A lone strand tyrosine stands out in a binding site otherwise made of helices and loops. It belongs to the target, a DUF6894 domain-containing protein from an unclassified Rhizobium, and its partner here is a 67-residue helical minibinder. Every structure and binding effect below is computed, not measured.

Target: MPIYFLHIRHSDSVDEDLEGASFDTLDEATSNAAGALRELVAQNLRAARQIDIYGIEITDPTGAVVASVSVEDAVLRELYQKDR

Starting binder: SNALLEAFESREEFIEFLAEVFEGSEEFREIIEEAEEEAEEYEFDSPEELREAARQALIDFLRRILQ

Modelled complex:
Amino acid sequence: MPIYFLHIRHSDSVDEDLEGASFDTLDEATSNAAGALRELVAQNLRAARQIDIYGIEITDPTGAVVASVSVEDAVLRELYQKDR
Amino acid sequence: SNALLEAFESREEFIEFLAEVFEGSEEFREIIEEAEEEAEEYEFDSPEELREAARQALIDFLRRILQ
């Protein structure tokens, strides 16, 4: 029942996740972060805005960075899987 | 992996392919329809201008992540 915090990186700032969420494993938290990044990209496209989303840093309750997911990995990995 | 990128003659060609895939999706069509209503509220000159802005945002993004 570990808690992870998924902080969103922009070009000049970070949106801190103050609530956090529980995942069974870091891999599940990482998969969730990738999905969130794809949704943020879609939201910006729907608003016809430039996409100022760069990635998610995942921290544990002590504030230690335990993983990170780049927006390019989130998007390109999805496209690679569809090609298969 | 890089196999997809190597199937195209240039990075620009790959970017245009991805943009066309997104534009053909049902989700993108719904985005444009909703944005046309917002254009009236947000002072865009036309729905086509909004559509072009969304397309340009997509192309700029793809260029960034495929550099």

Each mutant changes the incumbent, the best binder so far.

## Mutant 1

Problem: What do Q56L and R64G do in the binder's fourth helix?

Solution: The pair is predicted to be deleterious, with no reliable pose. Binder Arg64 hydrogen-bonds to the backbone of target Ile51 and Ile53 and rests against Tyr54, whereas binder Gln56 only grazes the target. Glycine, lacking a side chain, is the likelier culprit.

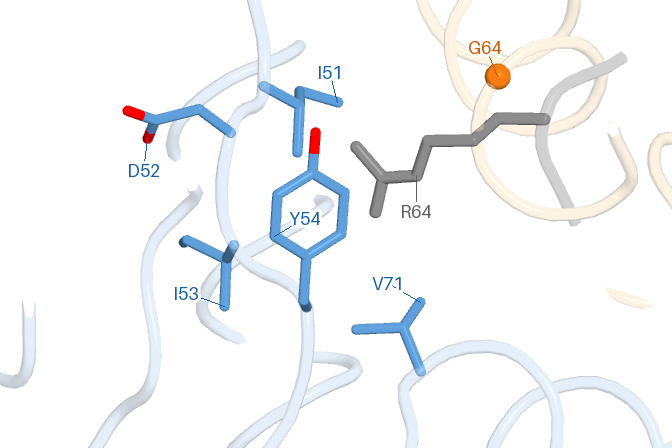
R64G near target Ile51, Ile53 and Tyr54, with the old side chain gray, the new orange and the target blue. Dashes in these pictures mark polar contacts in a single prediction; the description keeps to bonds found in a majority of the models.

## Mutant 2

Problem: How does A54I fare in the same helix?

Solution: Predicted affinity rises sharply, and this mutant becomes the incumbent. Binder Ala54 touches only target Ala48; isoleucine also reaches Leu45, probably burying more nonpolar surface. Elsewhere, binder Glu27 gains a salt bridge with target Lys82 and the third helix gains contacts with target Arg46, while binder Asp60 releases target Gln50.

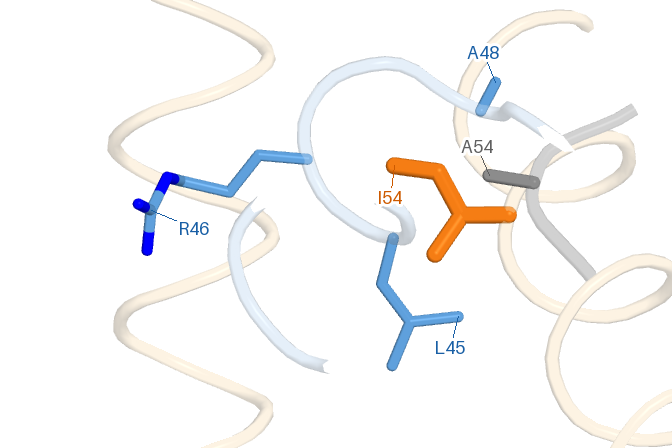
A54I beside target Leu45, Arg46 and Ala48.

## Mutant 3

Problem: What follows from F22L in the second helix and L50D in the fourth?

Solution: The mutant comes out far behind in the prediction, without a dependable pose. Binder Phe22 spans target Leu45 and Leu79, a gap leucine may fill poorly. Aspartate also puts charge where binder Leu50 brushes target Ala48, so either change could contribute.

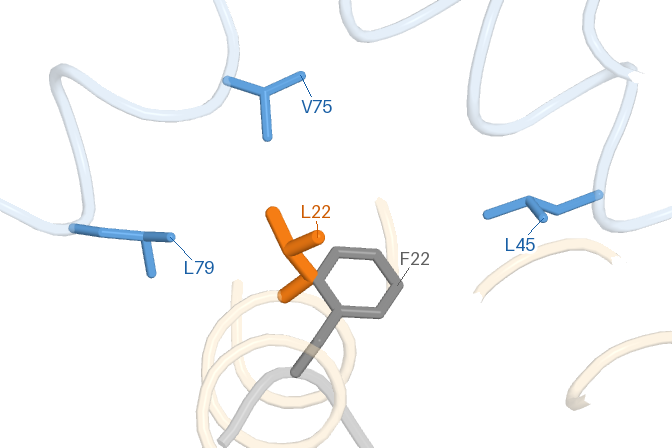
F22L with target Leu45, Val75 and Leu79.

## Mutant 4

Problem: How do L18Y, I31M, I54V and R64L act across three helices?

Solution: They underperform badly in silico, leaving the pose uncertain. All four replace contact residues: binder Leu18 meets target Leu79, binder Ile31 covers target Ala42, Leu45 and Arg46, and binder Ile54 and Arg64 hold the contacts already described. Their effects cannot be separated.

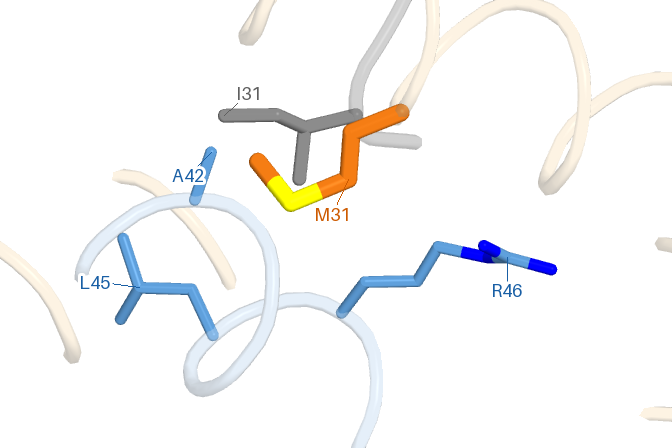
I31M facing target Ala42, Leu45 and Arg46.

## Mutant 5

Problem: What happens with I54A and R64A?

Solution: They are predicted to diminish binding greatly, and no convincing complex emerges. The first reverses the change that reaches target Leu45; the second removes the group that hydrogen-bonds to the target backbone. Methyl groups are presumably too short for these jobs.

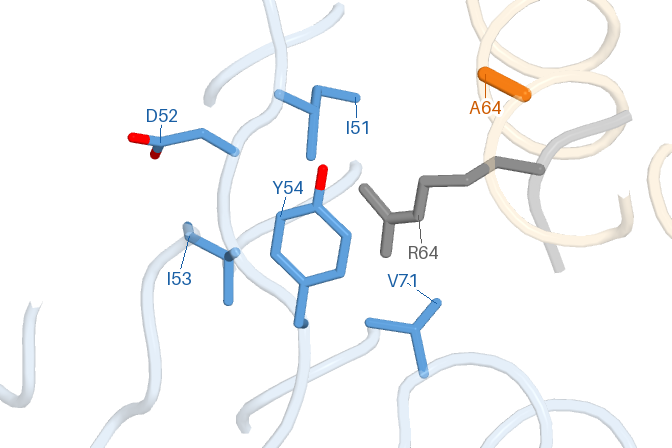
R64A near target Ile51, Ile53 and Tyr54.

## Mutant 6

Problem: What does F61K alone do in the fourth helix?

Solution: Predicted affinity falls steeply, with no trustworthy pose. Binder Phe61 sits among target Val41, Ile51, Val71 and Val75. These hydrocarbon side chains cannot compensate a buried charge, which probably makes lysine a poor substitute for the ring.

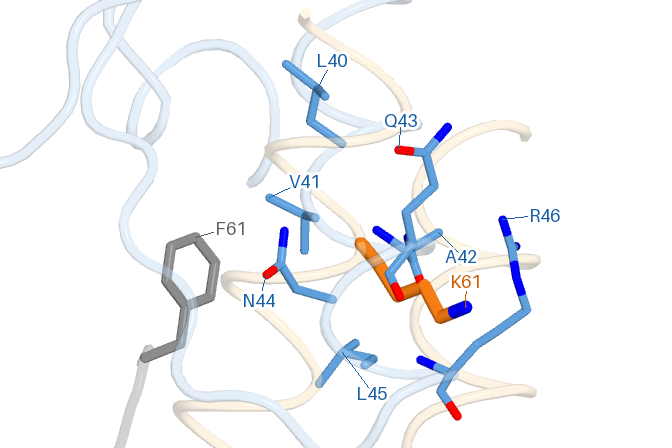
F61K, overlaid on the earlier pose, near target Val41 and Leu45.

## Mutant 7

Problem: How do the loop changes N2S and Y42K combine with A53P and R64N in the fourth helix?

Solution: The combination is predicted to be strongly deleterious. Binder Ser2 loses asparagine's hydrogen bond to target Tyr80. Binder Asn64 hydrogen-bonds to target Tyr54 but gives up arginine's backbone bonds. Binder Lys42 finds no steady partner, and Pro53 may strain its helix.

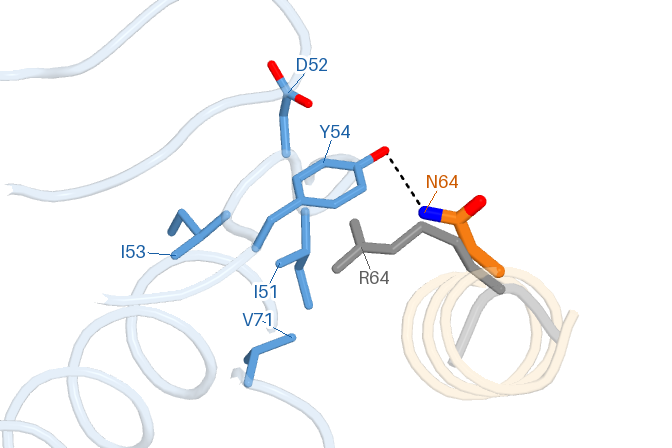
R64N beside target Ile51, Ile53 and Tyr54.

## Mutant 8

Problem: What comes of A35G in the third helix and I65V in the fourth?

Solution: This pair lands far behind in the prediction, its placement unresolved. Binder Ala35 touches target Arg46, and binder Ile65 lies against target Glu72 and Leu76. Each change removes a carbon from a contact, and glycine may also loosen the helix.

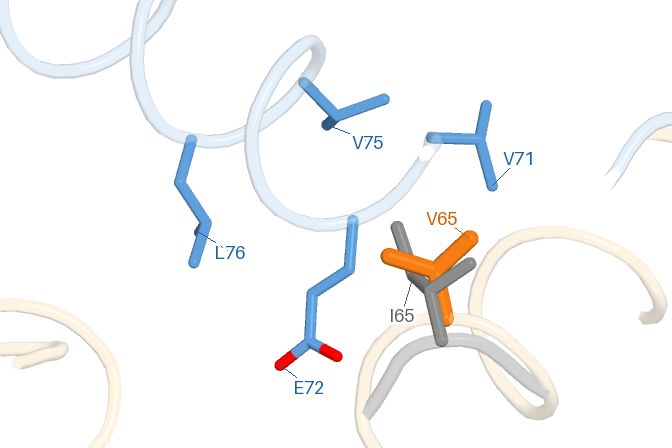
I65V next to target Glu72 and Leu76.

## Mutant 9

Problem: What about I65E and L66V, near the binder's C-terminus?

Solution: The mutant underperforms severely in silico and yields no firm pose. Both original residues touch target Leu76. Glutamate would offer less nonpolar surface and might repel target Glu72, while valine has less reach than leucine.

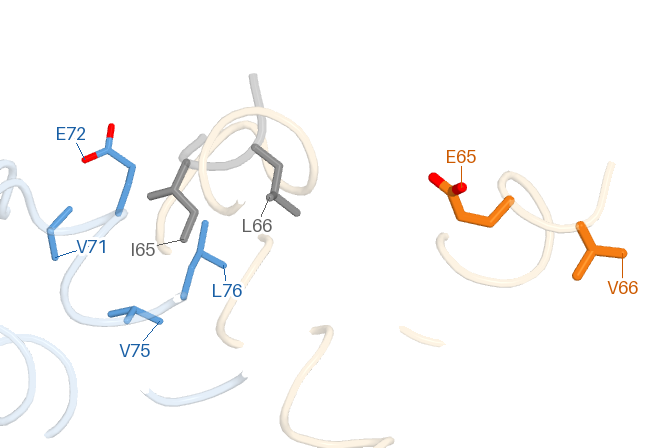
I65E and L66V, overlaid on the earlier pose, near target Glu72 and Leu76.

## Mutant 10

Problem: How does the loop change F44Y fare with R64F?

Solution: The pair is predicted to boost binding and becomes the incumbent. Binder Phe64 trades arginine's hydrogen bonds for contact with target Asp52, Ile53 and Tyr54, while binder Tyr44 still only skims target Ala48. Arginine and phenylalanine both end in a broad, flat group, which may be what this surface suits, though neither change is tested alone.

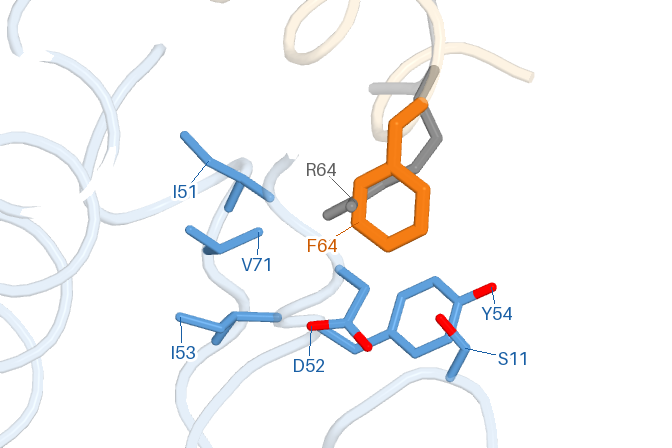
R64F against target Asp52, Ile53 and Tyr54.

## Mutant 11

Problem: What results from E20D in the second helix and L58F in the fourth?

Solution: Predicted affinity rises, and both changes carry forward. Binder Leu58 touches target Leu45; phenylalanine keeps that contact and adds Leu79. Binder position 20 has no steady partner before or after, so the ring bridging two leucines is the more plausible cause.

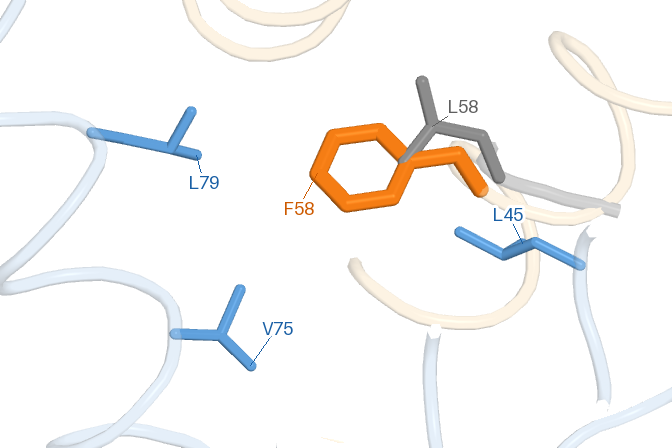
L58F with target Leu45, Val75 and Leu79.

## Mutant 12

Problem: What do I54D and F64Q do?

Solution: They are predicted to diminish binding drastically, and the pose becomes doubtful. Aspartate puts charge where binder Ile54 meets target Leu45. Glutamine removes the ring that now touches target Ser11, Asp52, Ile53 and Tyr54. Both probably sacrifice useful packing.

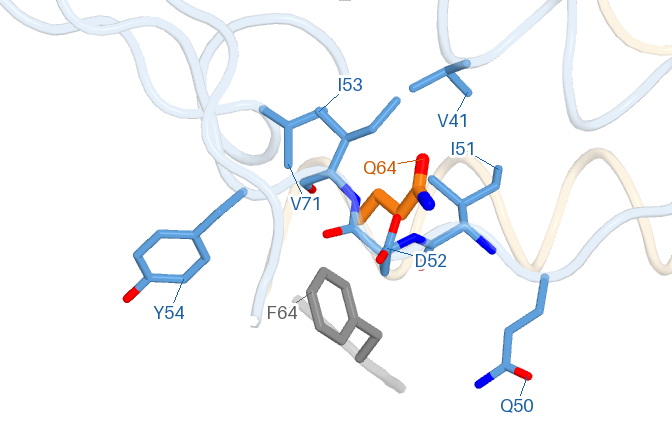
F64Q, overlaid on the earlier pose, near target Asp52, Ile53 and Tyr54.

## Mutant 13

Problem: How does E6A fare in the first helix?

Solution: It is predicted to be neutral, so the incumbent stays. Neither side chain steadily touches the target, which likely explains why the lost charge matters little.

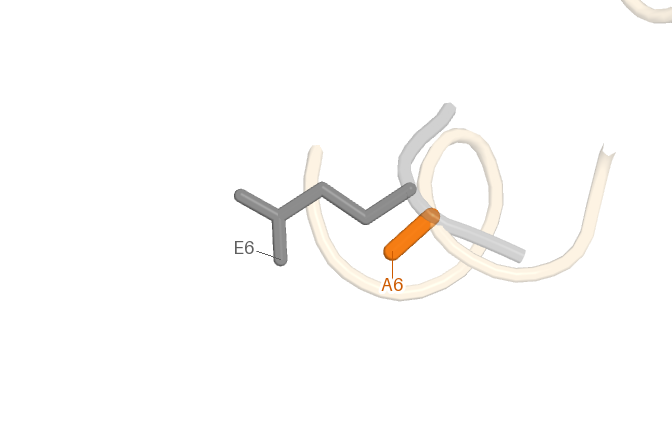
E6A, with no target residue close enough to draw.

## Mutant 14

Problem: What follows from A7L in the first helix and E49D in the fourth?

Solution: The mutant comes out about level in the prediction and is not kept. Neither position holds a lasting target contact, so the larger leucine apparently has no target surface to cover.

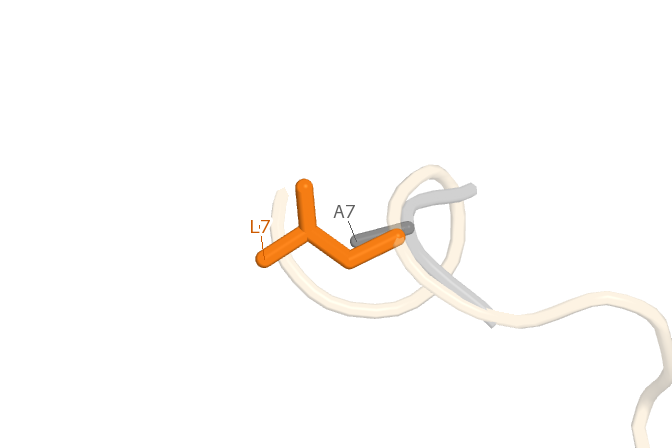
A7L, with no target residue within drawing range.

## Mutant 15

Problem: How do S25L, E27D, E34L and E38F act in and around the third helix?

Solution: Predicted affinity drops heavily, with no credible pose. E34L removes a salt bridge to target Arg46, which binder Glu38 also grazes. Binder Asp27 retains a negative charge where glutamate lies near target Glu78, and binder Ser25 only brushes target Lys82. The lost bridge is a reasonable but unproven suspect.

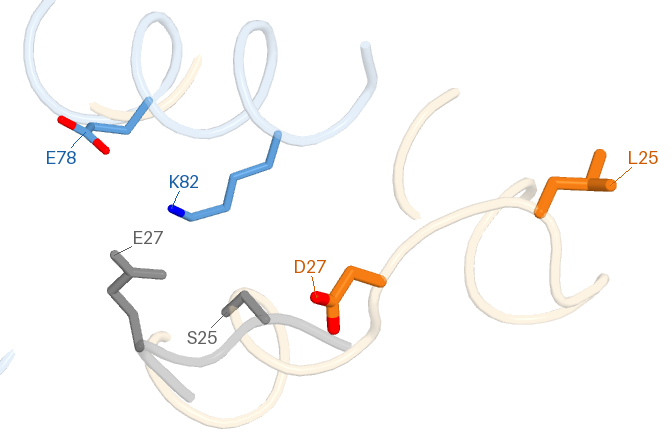
E27D and S25L, overlaid on the earlier pose, near target Glu78 and Lys82.

## Mutant 16

Problem: What comes of V21R, I32V and L50A in the helices, with D45E in a loop?

Solution: The set outperforms the incumbent in silico and replaces it. Binder Arg21 keeps valine's contact with target Leu79, hydrogen-bonds to its backbone and reaches Lys82. The other three positions lack steady contacts, but binder Tyr42 now rests against target Arg46 and Ala47, and binder Tyr44 bonds to that arginine's backbone. Arginine's reach plausibly helps, though the credit may be shared.

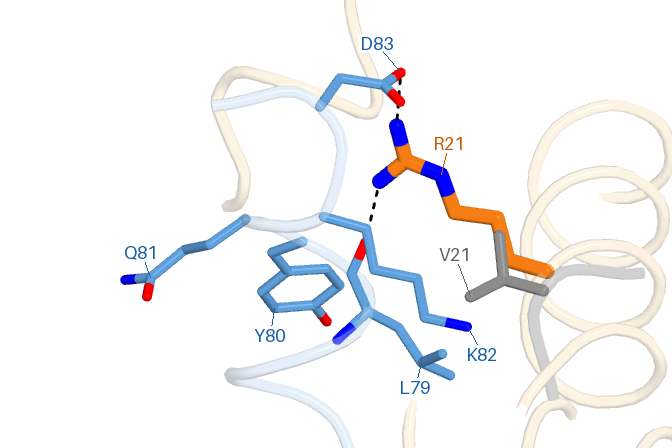
V21R beside target Leu79, Tyr80 and Lys82.

## Mutant 17

Problem: What happens with R21V, I31R, I54A and F64A?

Solution: They are predicted to be highly deleterious, and no pose is convincing. Three contact side chains shrink, while binder Arg31 would bring positive charge toward target Leu45 and Arg46. Lost packing and repulsion may both contribute.

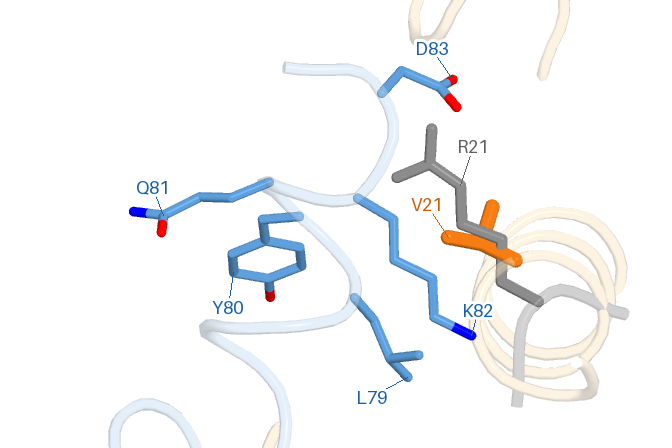
R21V, overlaid on the earlier pose, near target Leu79 and Lys82.

## Mutant 18

Problem: How do L18K and R21V fare in the second helix?

Solution: The pair comes out behind in the prediction. Binder Lys18 keeps leucine's contact with target Tyr80 and adds a backbone hydrogen bond. Binder Val21, however, shifts to that tyrosine, losing arginine's hold on target Leu79 and Lys82, and binder Phe22 leaves target Leu45. These losses seem to outweigh the gains, including a salt bridge between binder Glu27 and target Lys82.

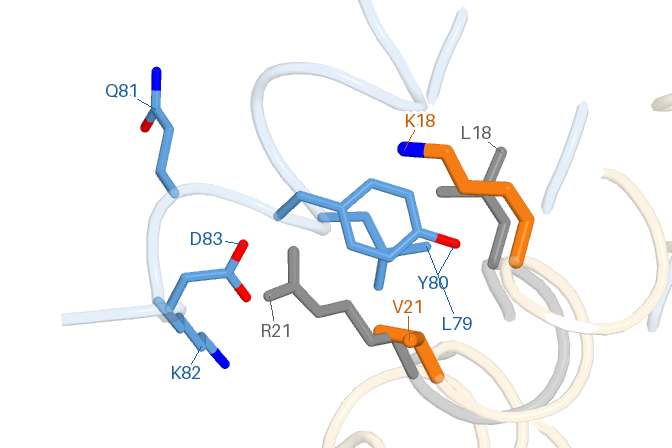
R21V and L18K near target Leu79, Tyr80 and Lys82.

## What this target wants

Mutant 16 is the overall best, far ahead of the start in the prediction and with a confidently modelled interface. It carries E20D, V21R, I32V, F44Y, D45E, L50A, A54I, L58F and R64F.

Final binder: SNALLEAFESREEFIEFLADRFEGSEEFREIVEEAEEEAEEYEYESPEEAREAIRQAFIDFLRFILQ

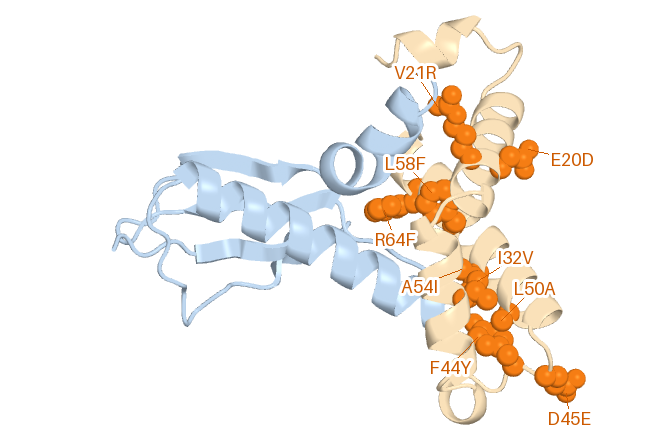
The final complex, with the target pale blue, the binder pale orange and changed side chains as orange spheres.

The predictions favor a substantial hydrophobic core. Binder Phe22, Ile31, Ile54 and Phe58 surround target Leu45; binder Phe61 nestles among target Val41, Ile51 and Val71; and binder Ile65 covers target Leu76. Binder position 64 appears to need a broad, flat side chain against target Tyr54. Only Ile54 and Phe61 have support from single changes.

At the rim, the predictions favor polar partners: binder Arg21 for the backbone of target Leu79, binder Glu34 for target Arg46, binder Tyr44 for the backbone of target Arg46 and Ala48, and binder Asn2 for target Tyr80. They argue against shrinking core side chains or charging binder positions 31, 54, 61 and 65, and show little to gain from the changes tried at binder positions 6, 7 and 49.